The target is an HMA domain-containing protein from Micrococcales.

Target sequence: MTTSTFKITGLTCGHCVNAVKEEVGELAGVESAEVELVKGGESTLTIQADRALTKADIAPAIEEAGESYAIVG

Starting antibody Fv, with VH and VL each numbered sequentially: VH: EVKLVESGGGLVQPGGSLRLACATSGFTFDKYWMSWVRQPPGKALEWLGFITTEKNGDTTEYSASVKGRFTISRDNSQSSLYLQMNTLRAEDSATYYCARENKKRQFTLEYWGQGTLVTVSA VL: DIVMTQSPSSLAVSAGEKVTMNCKSSQSLRVENHPKNFLAWYQQKPGQSPKLLIYWASTRYSGVPDRFTGSGSGTDFALTISSVQAEDLAVYYCKQNYDDPTFGGGTKLEIK

Here is the predicted structure of the unmutated complex.
Amino acid sequence: MTTSTFKITGLTCGHCVNAVKEEVGELAGVESAEVELVKGGESTLTIQADRALTKADIAPAIEEAGESYAIVG
Amino acid sequence: EVKLVESGGGLVQPGGSLRLACATSGFTFDKYWMSWVRQPPGKALEWLGFITTEKNGDTTEYSASVKGRFTISRDNSQSSLYLQMNTLRAEDSATYYCARENKKRQFTLEYWGQGTLVTVSA
Amino acid sequence: DIVMTQSPSSLAVSAGEKVTMNCKSSQSLRVENHPKNFLAWYQQKPGQSPKLLIYWASTRYSGVPDRFTGSGSGTDFALTISSVQAEDLAVYYCKQNYDDPTFGGGTKLEIK
Repeated sequence: MTTSTFKITGLTCGHCVNAVKEEVGELAGVESAEVELVKGGESTLTIQADRALTKADIAPAIEEAGESYAIVG
Repeated sequence: EVKLVESGGGLVQPGGSLRLACATSGFTFDKYWMSWVRQPPGKALEWLGFITTEKNGDTTEYSASVKGRFTISRDNSQSSLYLQMNTLRAEDSATYYCARENKKRQFTLEYWGQGTLVTVSA
Repeated sequence: DIVMTQSPSSLAVSAGEKVTMNCKSSQSLRVENHPKNFLAWYQQKPGQSPKLLIYWASTRYSGVPDRFTGSGSGTDFALTISSVQAEDLAVYYCKQNYDDPTFGGGTKLEIK
């Protein structure tokens, strides 16, 4: 399993965290996703998957989780 | 056509239990988060909790006012949402609504049922 | 919990008049580095369930007439109806979803 880490903005509560985990978890090859929430700031998304993931790979899942969320790093 | 219909409301004594149901149609029920919201007669709306999807483990969250007494569940095979209410109090008297959440639009409640009335009195 | 305070609690106007009602939150609903505010408006007509009007403070939900305008940012928000119609008789609720959702107490709009 390979770990990929991203910075996400727009997350404010547990609802947001659950939405991101749900959509990222639906991506092919993803075993788990965890979010370290920083309310209204830069939260950390950590993904365990069968390959290294890029911003482009996760962008559709983040958009599906919430239109107000953005990948910044 | 998206449709949500609550049932199971009625008169119950304090300390009693009641189970509400929300029958849904017109959408793929198992893909949506669902919420319960209540409104005491003549008063403001109060969000009670939500349930996520099976892929997310049917995770639930509750408002402090009902946590420990109310349980939200779903049955995807019947496209139905449930609210189990235990240890009922007079202040739980309200019209109870189910609502479909739109997580992409910051959990807005876009579709609501007609409501079912719960009256808790001695 | 984030407390949502609406004012006035009620008002009455003549059809065709402009009204503005206010919603204040106990903390900012604005997301840093993003223009969105996590505030929605709901309309509840007599004897009906609520209906979504506005989300992200200023975005009209599908089918909502142009006379409804949401505005504001941070802690201060407003719903404006530019030319009130008889069918706008309702209670209007703001709701935040920055944290566990909470509704305001509502503003009752009556048409004289």

All structures and binding effects described here come from computation, and none has been measured.

What happens with valine in place of VL Phe38 and phenylalanine in place of VL Tyr98?

Prediction: The modelled interface deteriorates relative to the starting design. VL Phe38 rests against target Thr12 and Ser68, and the shorter valine holds neither. VL Phe98 keeps the backbone hydrogen bond and packing with target Thr12, and adds contact with target Lys39. The lost ring may matter, but the mutations are not tested separately.

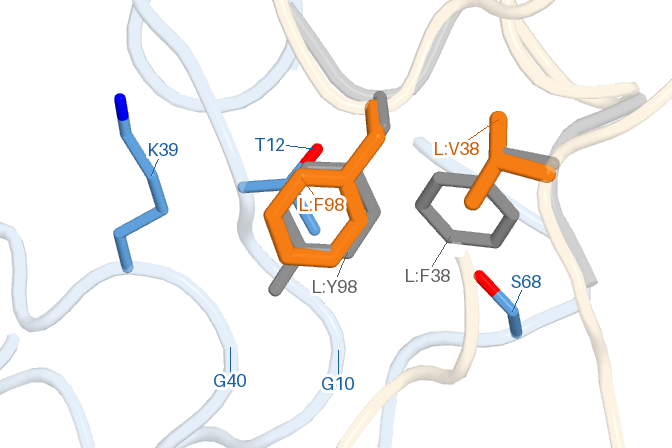
VL Phe98 and Val38 near target Thr12, Lys39 and Ser68, with old side chains gray, new ones orange and target residues blue. Each close-up shows one of several predicted models, with close polar atoms joined by dashes; only those that persist from model to model count as bonds in the text.

How does a mutant fare with phenylalanine in place of VH Thr53, tyrosine in place of both VH Phe107 and VL Phe38, and glycine in place of VL Tyr98?

Prediction: A large predicted loss follows. The original residues all touch the target, with VH Phe107 lying against its His15, Cys16 and Ala19. The mutant cannot be placed reliably on the target, so its contacts offer no explanation.

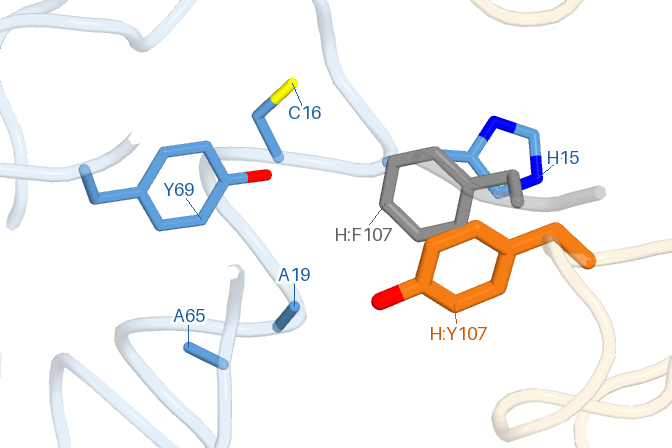
Tyrosine in place of VH Phe107, with target His15, Cys16 and Ala19.

What about isoleucine in place of VH Lys104 and leucine in place of VL Glu32?

Prediction: This pair gives a predicted loss. VH Ile104 keeps the backbone hydrogen bond to target Glu67 but cannot form lysine's salt bridge with target Glu64. VL Leu32 gains a backbone hydrogen bond with target Gly40, which apparently does not compensate.

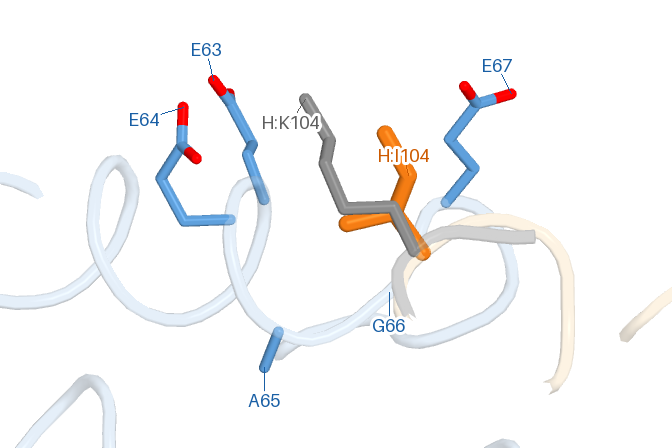
Isoleucine in place of VH Lys104, with target Glu64, Gly66 and Glu67.

What follows from alanine in place of VH Asn56 and glycine in place of VH Lys103?

Prediction: The modelled interface deteriorates. Alanine still touches target Glu22, but glycine gives up lysine's salt bridges with target Glu22 and Glu23, and the binder shifts position. Removing a positive charge beside this acidic helix is a plausible cause.

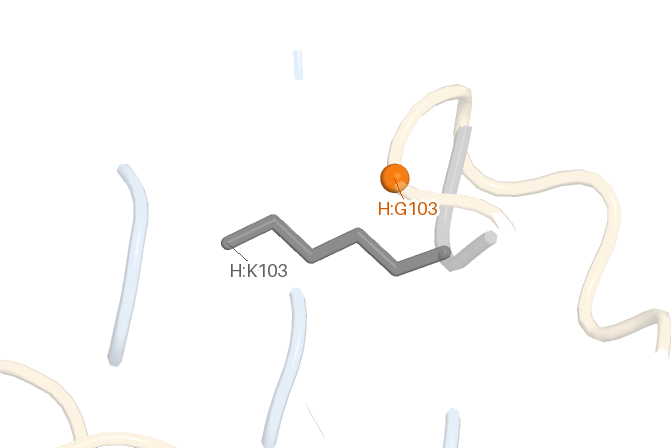
Glycine in place of VH Lys103, with the old binder laid onto the new pose.

What is the effect of lysine in place of VH Thr53, tyrosine in place of VH Arg105, asparagine in place of VL Phe38 and valine in place of VL Asp100?

Prediction: The modelled interface holds about level, and the starting design stays. VH Lys53 trades a hydrogen bond to target Glu22 for salt bridges with target Glu22 and Glu26. Meanwhile, VL Asn38 loses the ring's packing and VH Lys104 releases target Glu67, so gains and losses may cancel. The other mutated positions have little target contact before or after.

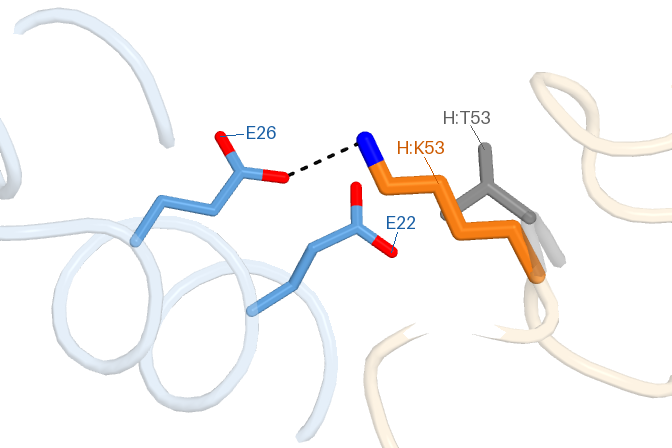
Lysine in place of VH Thr53, with target Glu22 and Glu26.

What happens with lysine in place of VH Thr59 and phenylalanine in place of VL His34?

Prediction: The modelled interface improves, making this the best design so far. VH Lys59 hydrogen-bonds to target Asn18, where threonine has no lasting contact. VL Phe34 gives up histidine's hydrogen bond to the backbone of target Ser68 but still lies against that residue, and neighboring VL Glu32 and Asn33 now touch target Thr9. Either mutation could be responsible, and both carry forward.

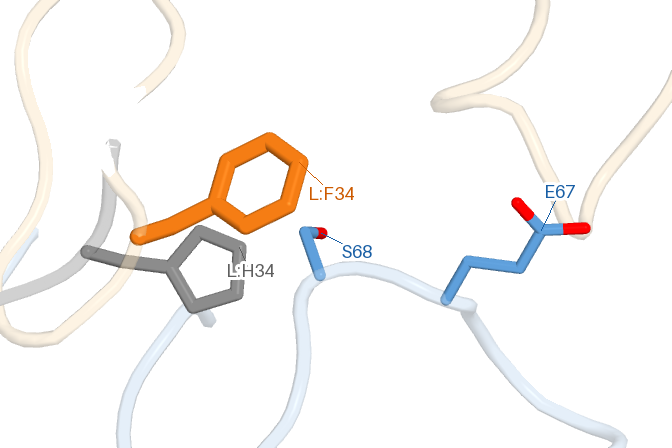
Phenylalanine in place of VL His34, with target Glu67 and Ser68.

How does a mutant fare with valine in place of VH Phe50, leucine in place of VH Phe107, threonine in place of VL Val31 and aspartate in place of VL Tyr98?

Prediction: There is little predicted change from the best design so far. VH Val50 only grazes target His15, VH Leu107 loses target Cys16 and Ala19, and VL Thr31 loses target Gly10. A new salt bridge from VL Asp98 to target Lys39 may offset the thinner packing. The mutations are not kept.

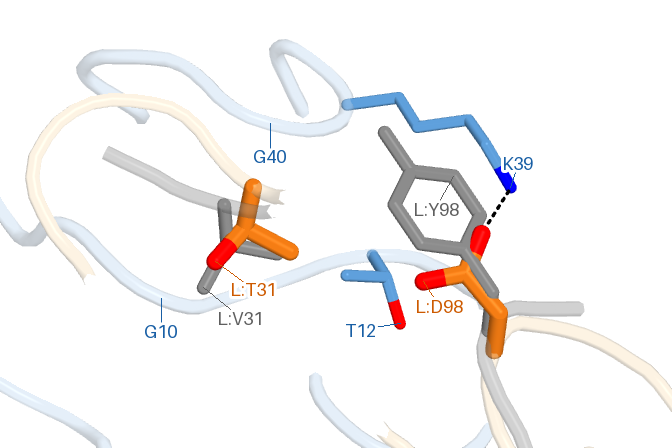
VL Asp98 and Thr31 in place of tyrosine and valine, with target Gly10, Thr12, Lys39 and Gly40.

What about valine in place of VH Thr53 and arginine in place of VH Lys103?

Prediction: The result is a predicted loss. Arginine preserves the salt bridges with target Glu22 and Glu23, but valine lacks the hydroxyl for threonine's hydrogen bond to target Glu22. VH Lys104 also loses target Glu67. Conserving charge does not guarantee that the surrounding contacts survive.

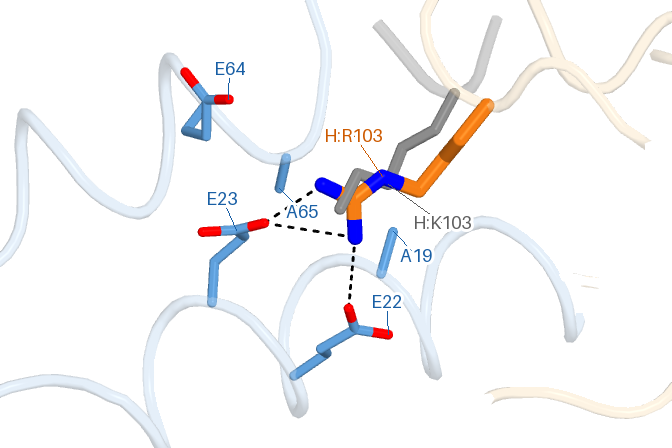
Arginine in place of VH Lys103, with target Ala19, Glu22 and Glu23.

What follows from phenylalanine in place of VL Trp56 and threonine in place of VL Tyr98?

Prediction: The modelled interface is essentially unchanged, and neither mutation carries forward. The smaller ring still meets target Glu67. VL Thr98 retains the packing and hydrogen bond with target Thr12. That bond uses the binder's backbone, which may explain why it survives a different side chain.

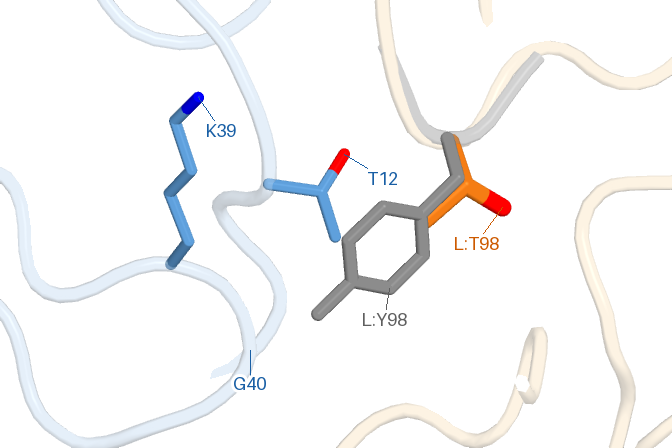
Threonine in place of VL Tyr98, with target Thr12, Lys39 and Gly40.

What is the effect of tryptophan in place of VH Asn56, asparagine in place of VL Glu32, serine in place of VL Phe34 and isoleucine in place of VL Asn97?

Prediction: Together they bring a predicted loss. VH Trp56 adds contact with target Lys21, but VL Ser34 loses target Ser68, and VL positions 32 and 33 release target Thr9. VL position 97 remains marginal. Looser packing along this light-chain CDR1 loop may outweigh the added contact.

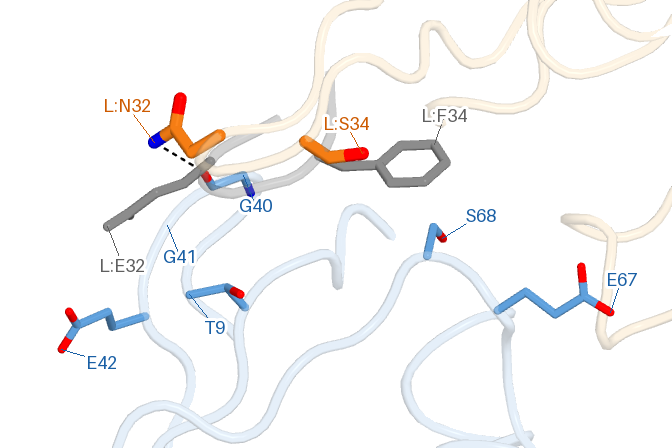
VL Asn32 and Ser34 in place of glutamate and phenylalanine, with target Thr9, Gly40 and Ser68.

What happens with glutamine in place of VH Phe107 and glycine in place of VL Tyr98?

Prediction: The modelled interface deteriorates. Glutamine still touches target His15 but loses target Cys16 and Ala19. Glycine keeps the backbone hydrogen bond to target Thr12 without the packing. Since leucine at VH 107 sheds the same contacts in an earlier, neutral mutant, glutamine's polarity or the missing VL side chain may matter more.

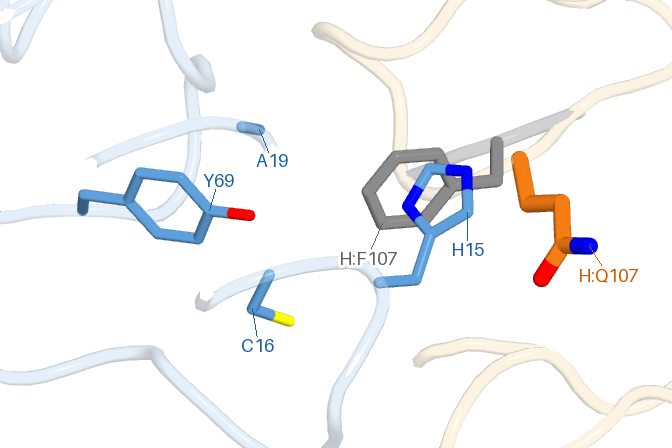
Glutamine in place of VH Phe107, with target His15, Cys16 and Ala19.

How does a mutant fare with aspartate in place of VL Thr59 and glycine in place of VL Pro101?

Prediction: A predicted gain makes this the best design so far, and both mutations are kept. Neither new residue touches the target consistently, and proline's contact with target His15 disappears. Elsewhere, VH Glu101 gains a hydrogen bond to target His15, VH Gln106 bonds to target Thr12, and VH Trp33 settles against target Glu22. The benefit seems indirect, perhaps arising from a small rearrangement of the loops.

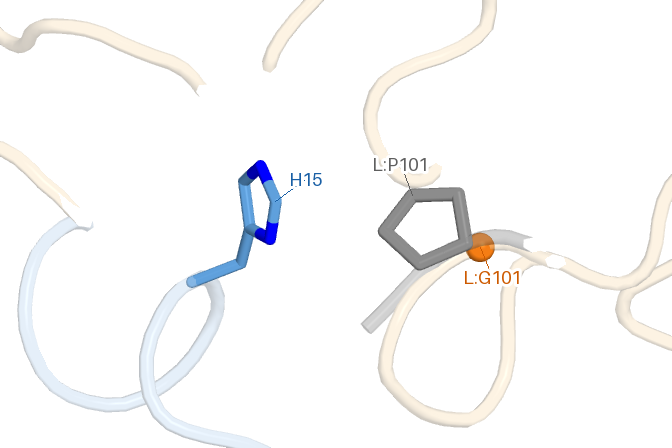
Glycine in place of VL Pro101, with target His15.

What about glutamine in place of VH Asn56, glutamate in place of VH Lys103, leucine in place of VH Phe107 and histidine in place of VL Phe34?

Prediction: The modelled interface deteriorates sharply. VH Glu103 loses the salt bridges with target Glu22 and Glu23 and puts a negative charge near target Glu64. VH Leu107 disengages, VH Gln56 loses asparagine's hydrogen bonds, and VL His34 releases target Glu67. Charge reversal against an acidic surface probably contributes, although it is not isolated.

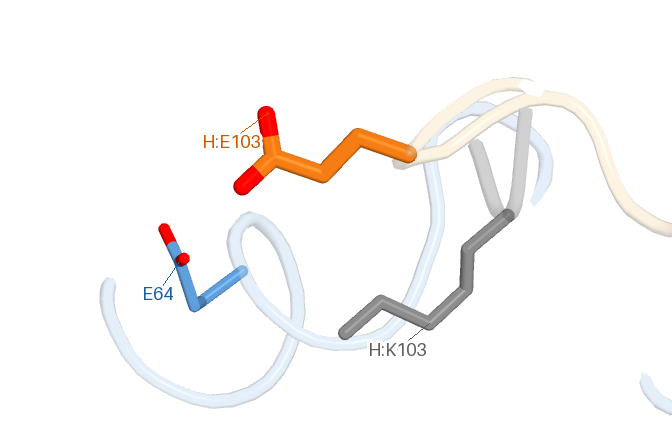
Glutamate in place of VH Lys103 near target Glu64, with the old binder laid onto the new pose.

What follows from aspartate in place of VH Glu110 and tyrosine in place of VL Phe34?

Prediction: The predicted loss is large. Tyrosine keeps the packing with target Glu67 and Ser68 and adds a hydrogen bond to the former, while VH position 110 has no stable target contact in either form. Some heavy-chain packing on target Ala19, Glu22 and Glu64 disappears, but the contacts do not explain so large an effect.

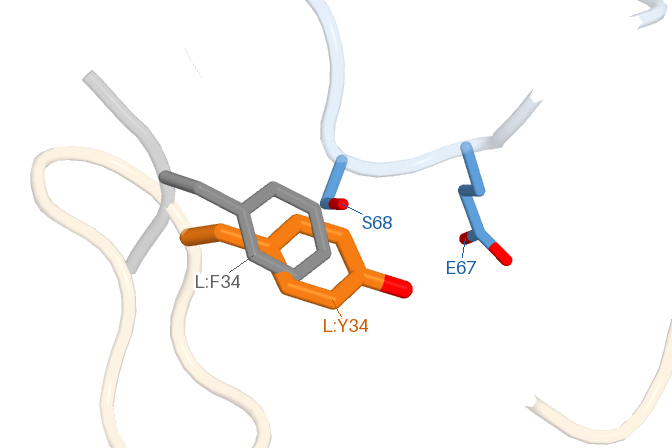
Tyrosine in place of VL Phe34, with target Glu67 and Ser68.

What is the effect of serine in place of VH Gly57, arginine in place of VH Gln106, aspartate in place of VL Asn37 and leucine in place of VL Phe38?

Prediction: The modelled interface improves, and all four mutations enter the best design so far. VH Arg106 keeps glutamine's hydrogen bond to target Thr12 and adds bonds to target Ser68 and the backbone of target Gly10. Its long side chain, rich in hydrogen-bond donors, seems suited to bridging these loops. VL Leu38 loses most of the ring's contact, and VH Ser57 and VL Asp37 make no lasting contact, though any of them could help indirectly.

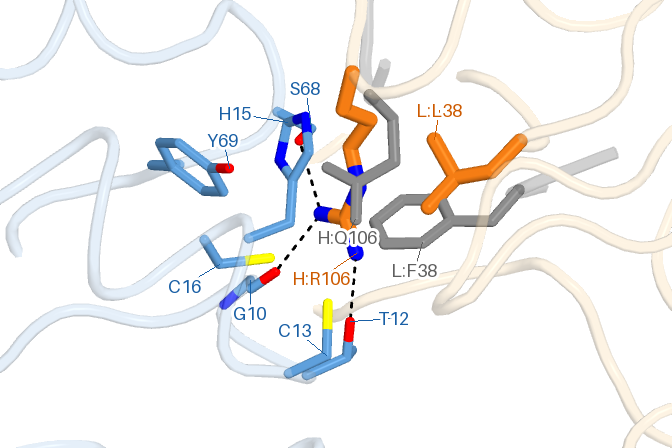
VH Arg106 and VL Leu38 in place of glutamine and phenylalanine, with target Gly10, Thr12 and Ser68.

What happens with threonine in place of VH Lys59 and leucine in place of VL Glu32?

Prediction: No appreciable change is predicted, so the best design so far stands. By now VH Lys59 only brushes target Asn18, as does threonine, suggesting that the lysine is dispensable here. VL Leu32 keeps contact with target Thr9 and adds target Gly41, without evident benefit.

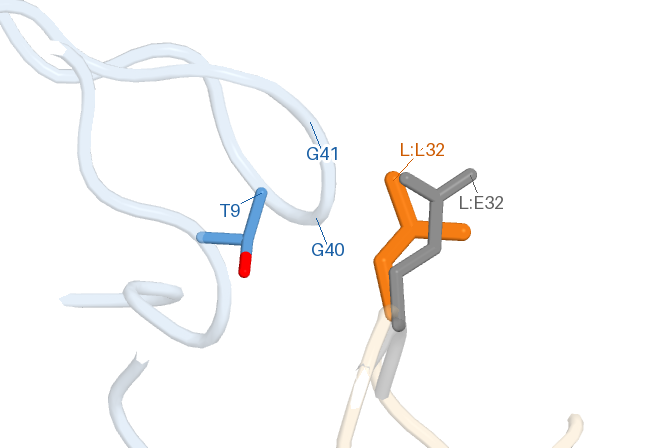
Leucine in place of VL Glu32, with target Thr9, Gly40 and Gly41.

How does a mutant fare with glutamate in place of VH Trp33, histidine in place of VH Lys103, threonine in place of VH Arg106 and asparagine in place of VL Trp56?

Prediction: This mutant suffers a large predicted loss. VH Trp33 covers target His15, Asn18, Ala19 and Glu22, whereas glutamate scarcely reaches the first of these. VH His103 exchanges lysine's salt bridges for a hydrogen bond to target Glu64, and VH Thr106 touches target His15 instead of bridging the loops. VL Asn56 preserves the bond to target Glu67, so the heavy-chain mutations are the likelier causes.

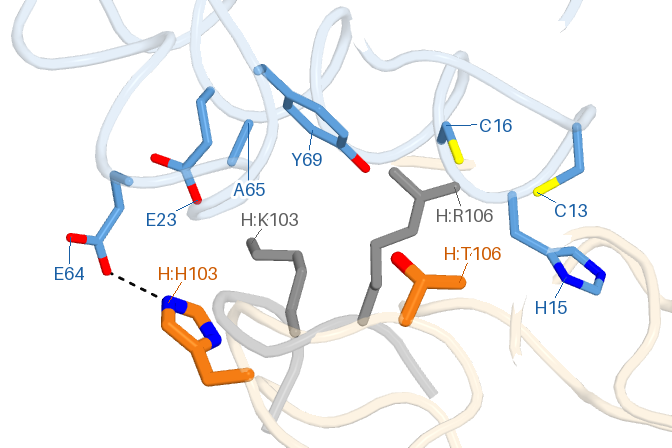
VH Thr106 and His103 in place of arginine and lysine, with target His15, Glu23 and Glu64.

What about asparagine in place of VH Thr53 and threonine in place of VH Arg106?

Prediction: The modelled interface deteriorates. Asparagine maintains the hydrogen bond to target Glu22, but VH Thr106 loses arginine's bonds to target Gly10, Thr12 and Ser68. This supports, without proving, a need for reach at VH 106.

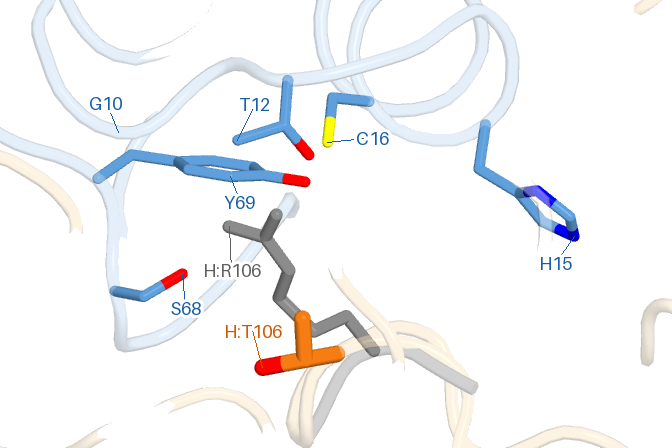
Threonine in place of VH Arg106, with target Gly10, Thr12 and Ser68.

The best design overall carries VH Ser57, Lys59 and Arg106 with VL Phe34, Asp37, Leu38, Asp59 and Gly101. It shows a large predicted gain over the start, and its interface is modelled with confidence.

Final sequence: VH: EVKLVESGGGLVQPGGSLRLACATSGFTFDKYWMSWVRQPPGKALEWLGFITTEKNSDKTEYSASVKGRFTISRDNSQSSLYLQMNTLRAEDSATYYCARENKKRRFTLEYWGQGTLVTVSA VL: DIVMTQSPSSLAVSAGEKVTMNCKSSQSLRVENFPKDLLAWYQQKPGQSPKLLIYWASDRYSGVPDRFTGSGSGTDFALTISSVQAEDLAVYYCKQNYDDGTFGGGTKLEIK

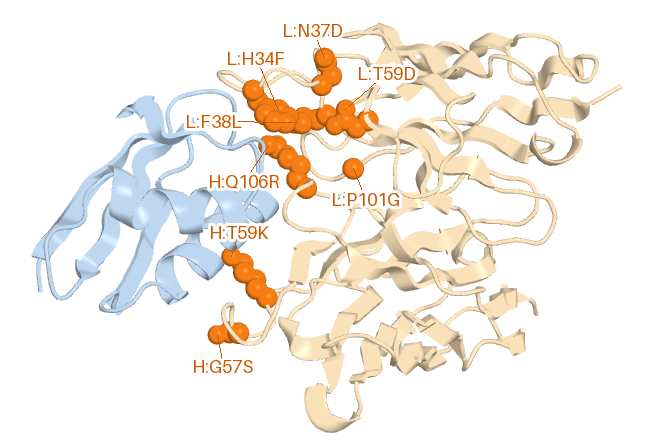
The final complex, with the target pale blue, the binder pale orange and side chains that differ from the start as orange spheres.

For this target, the predictions favor positive side chains facing its acidic helices: VH Lys103 for target Glu22 and Glu23, and VH Lys104 for target Glu64. Around target His15 they favor aromatic packing from VH Trp33, Phe50 and Phe107, although the last two give way to smaller hydrophobic residues in one neutral mutant. Polar VH Glu101 and Thr53 supply hydrogen bonds to target His15 and Glu22, respectively.

Along the target's loops, the predictions favor a long hydrogen-bond donor, arginine, at VH 106, and phenylalanine at VL 34 against target Glu67 and Ser68. VL position 98 packs against target Thr12 with several kinds of side chain, and acidic VL Asp99 pairs with target Lys39.

They disfavor mutants that replace VH Lys103, even with arginine, remove VH Trp33 or Lys104, shorten VH Arg106 to threonine, replace VL Phe34, or put a polar group at VH 107 or glycine at VL 98. Because every mutant combines mutations, each of these single-position preferences remains an inference.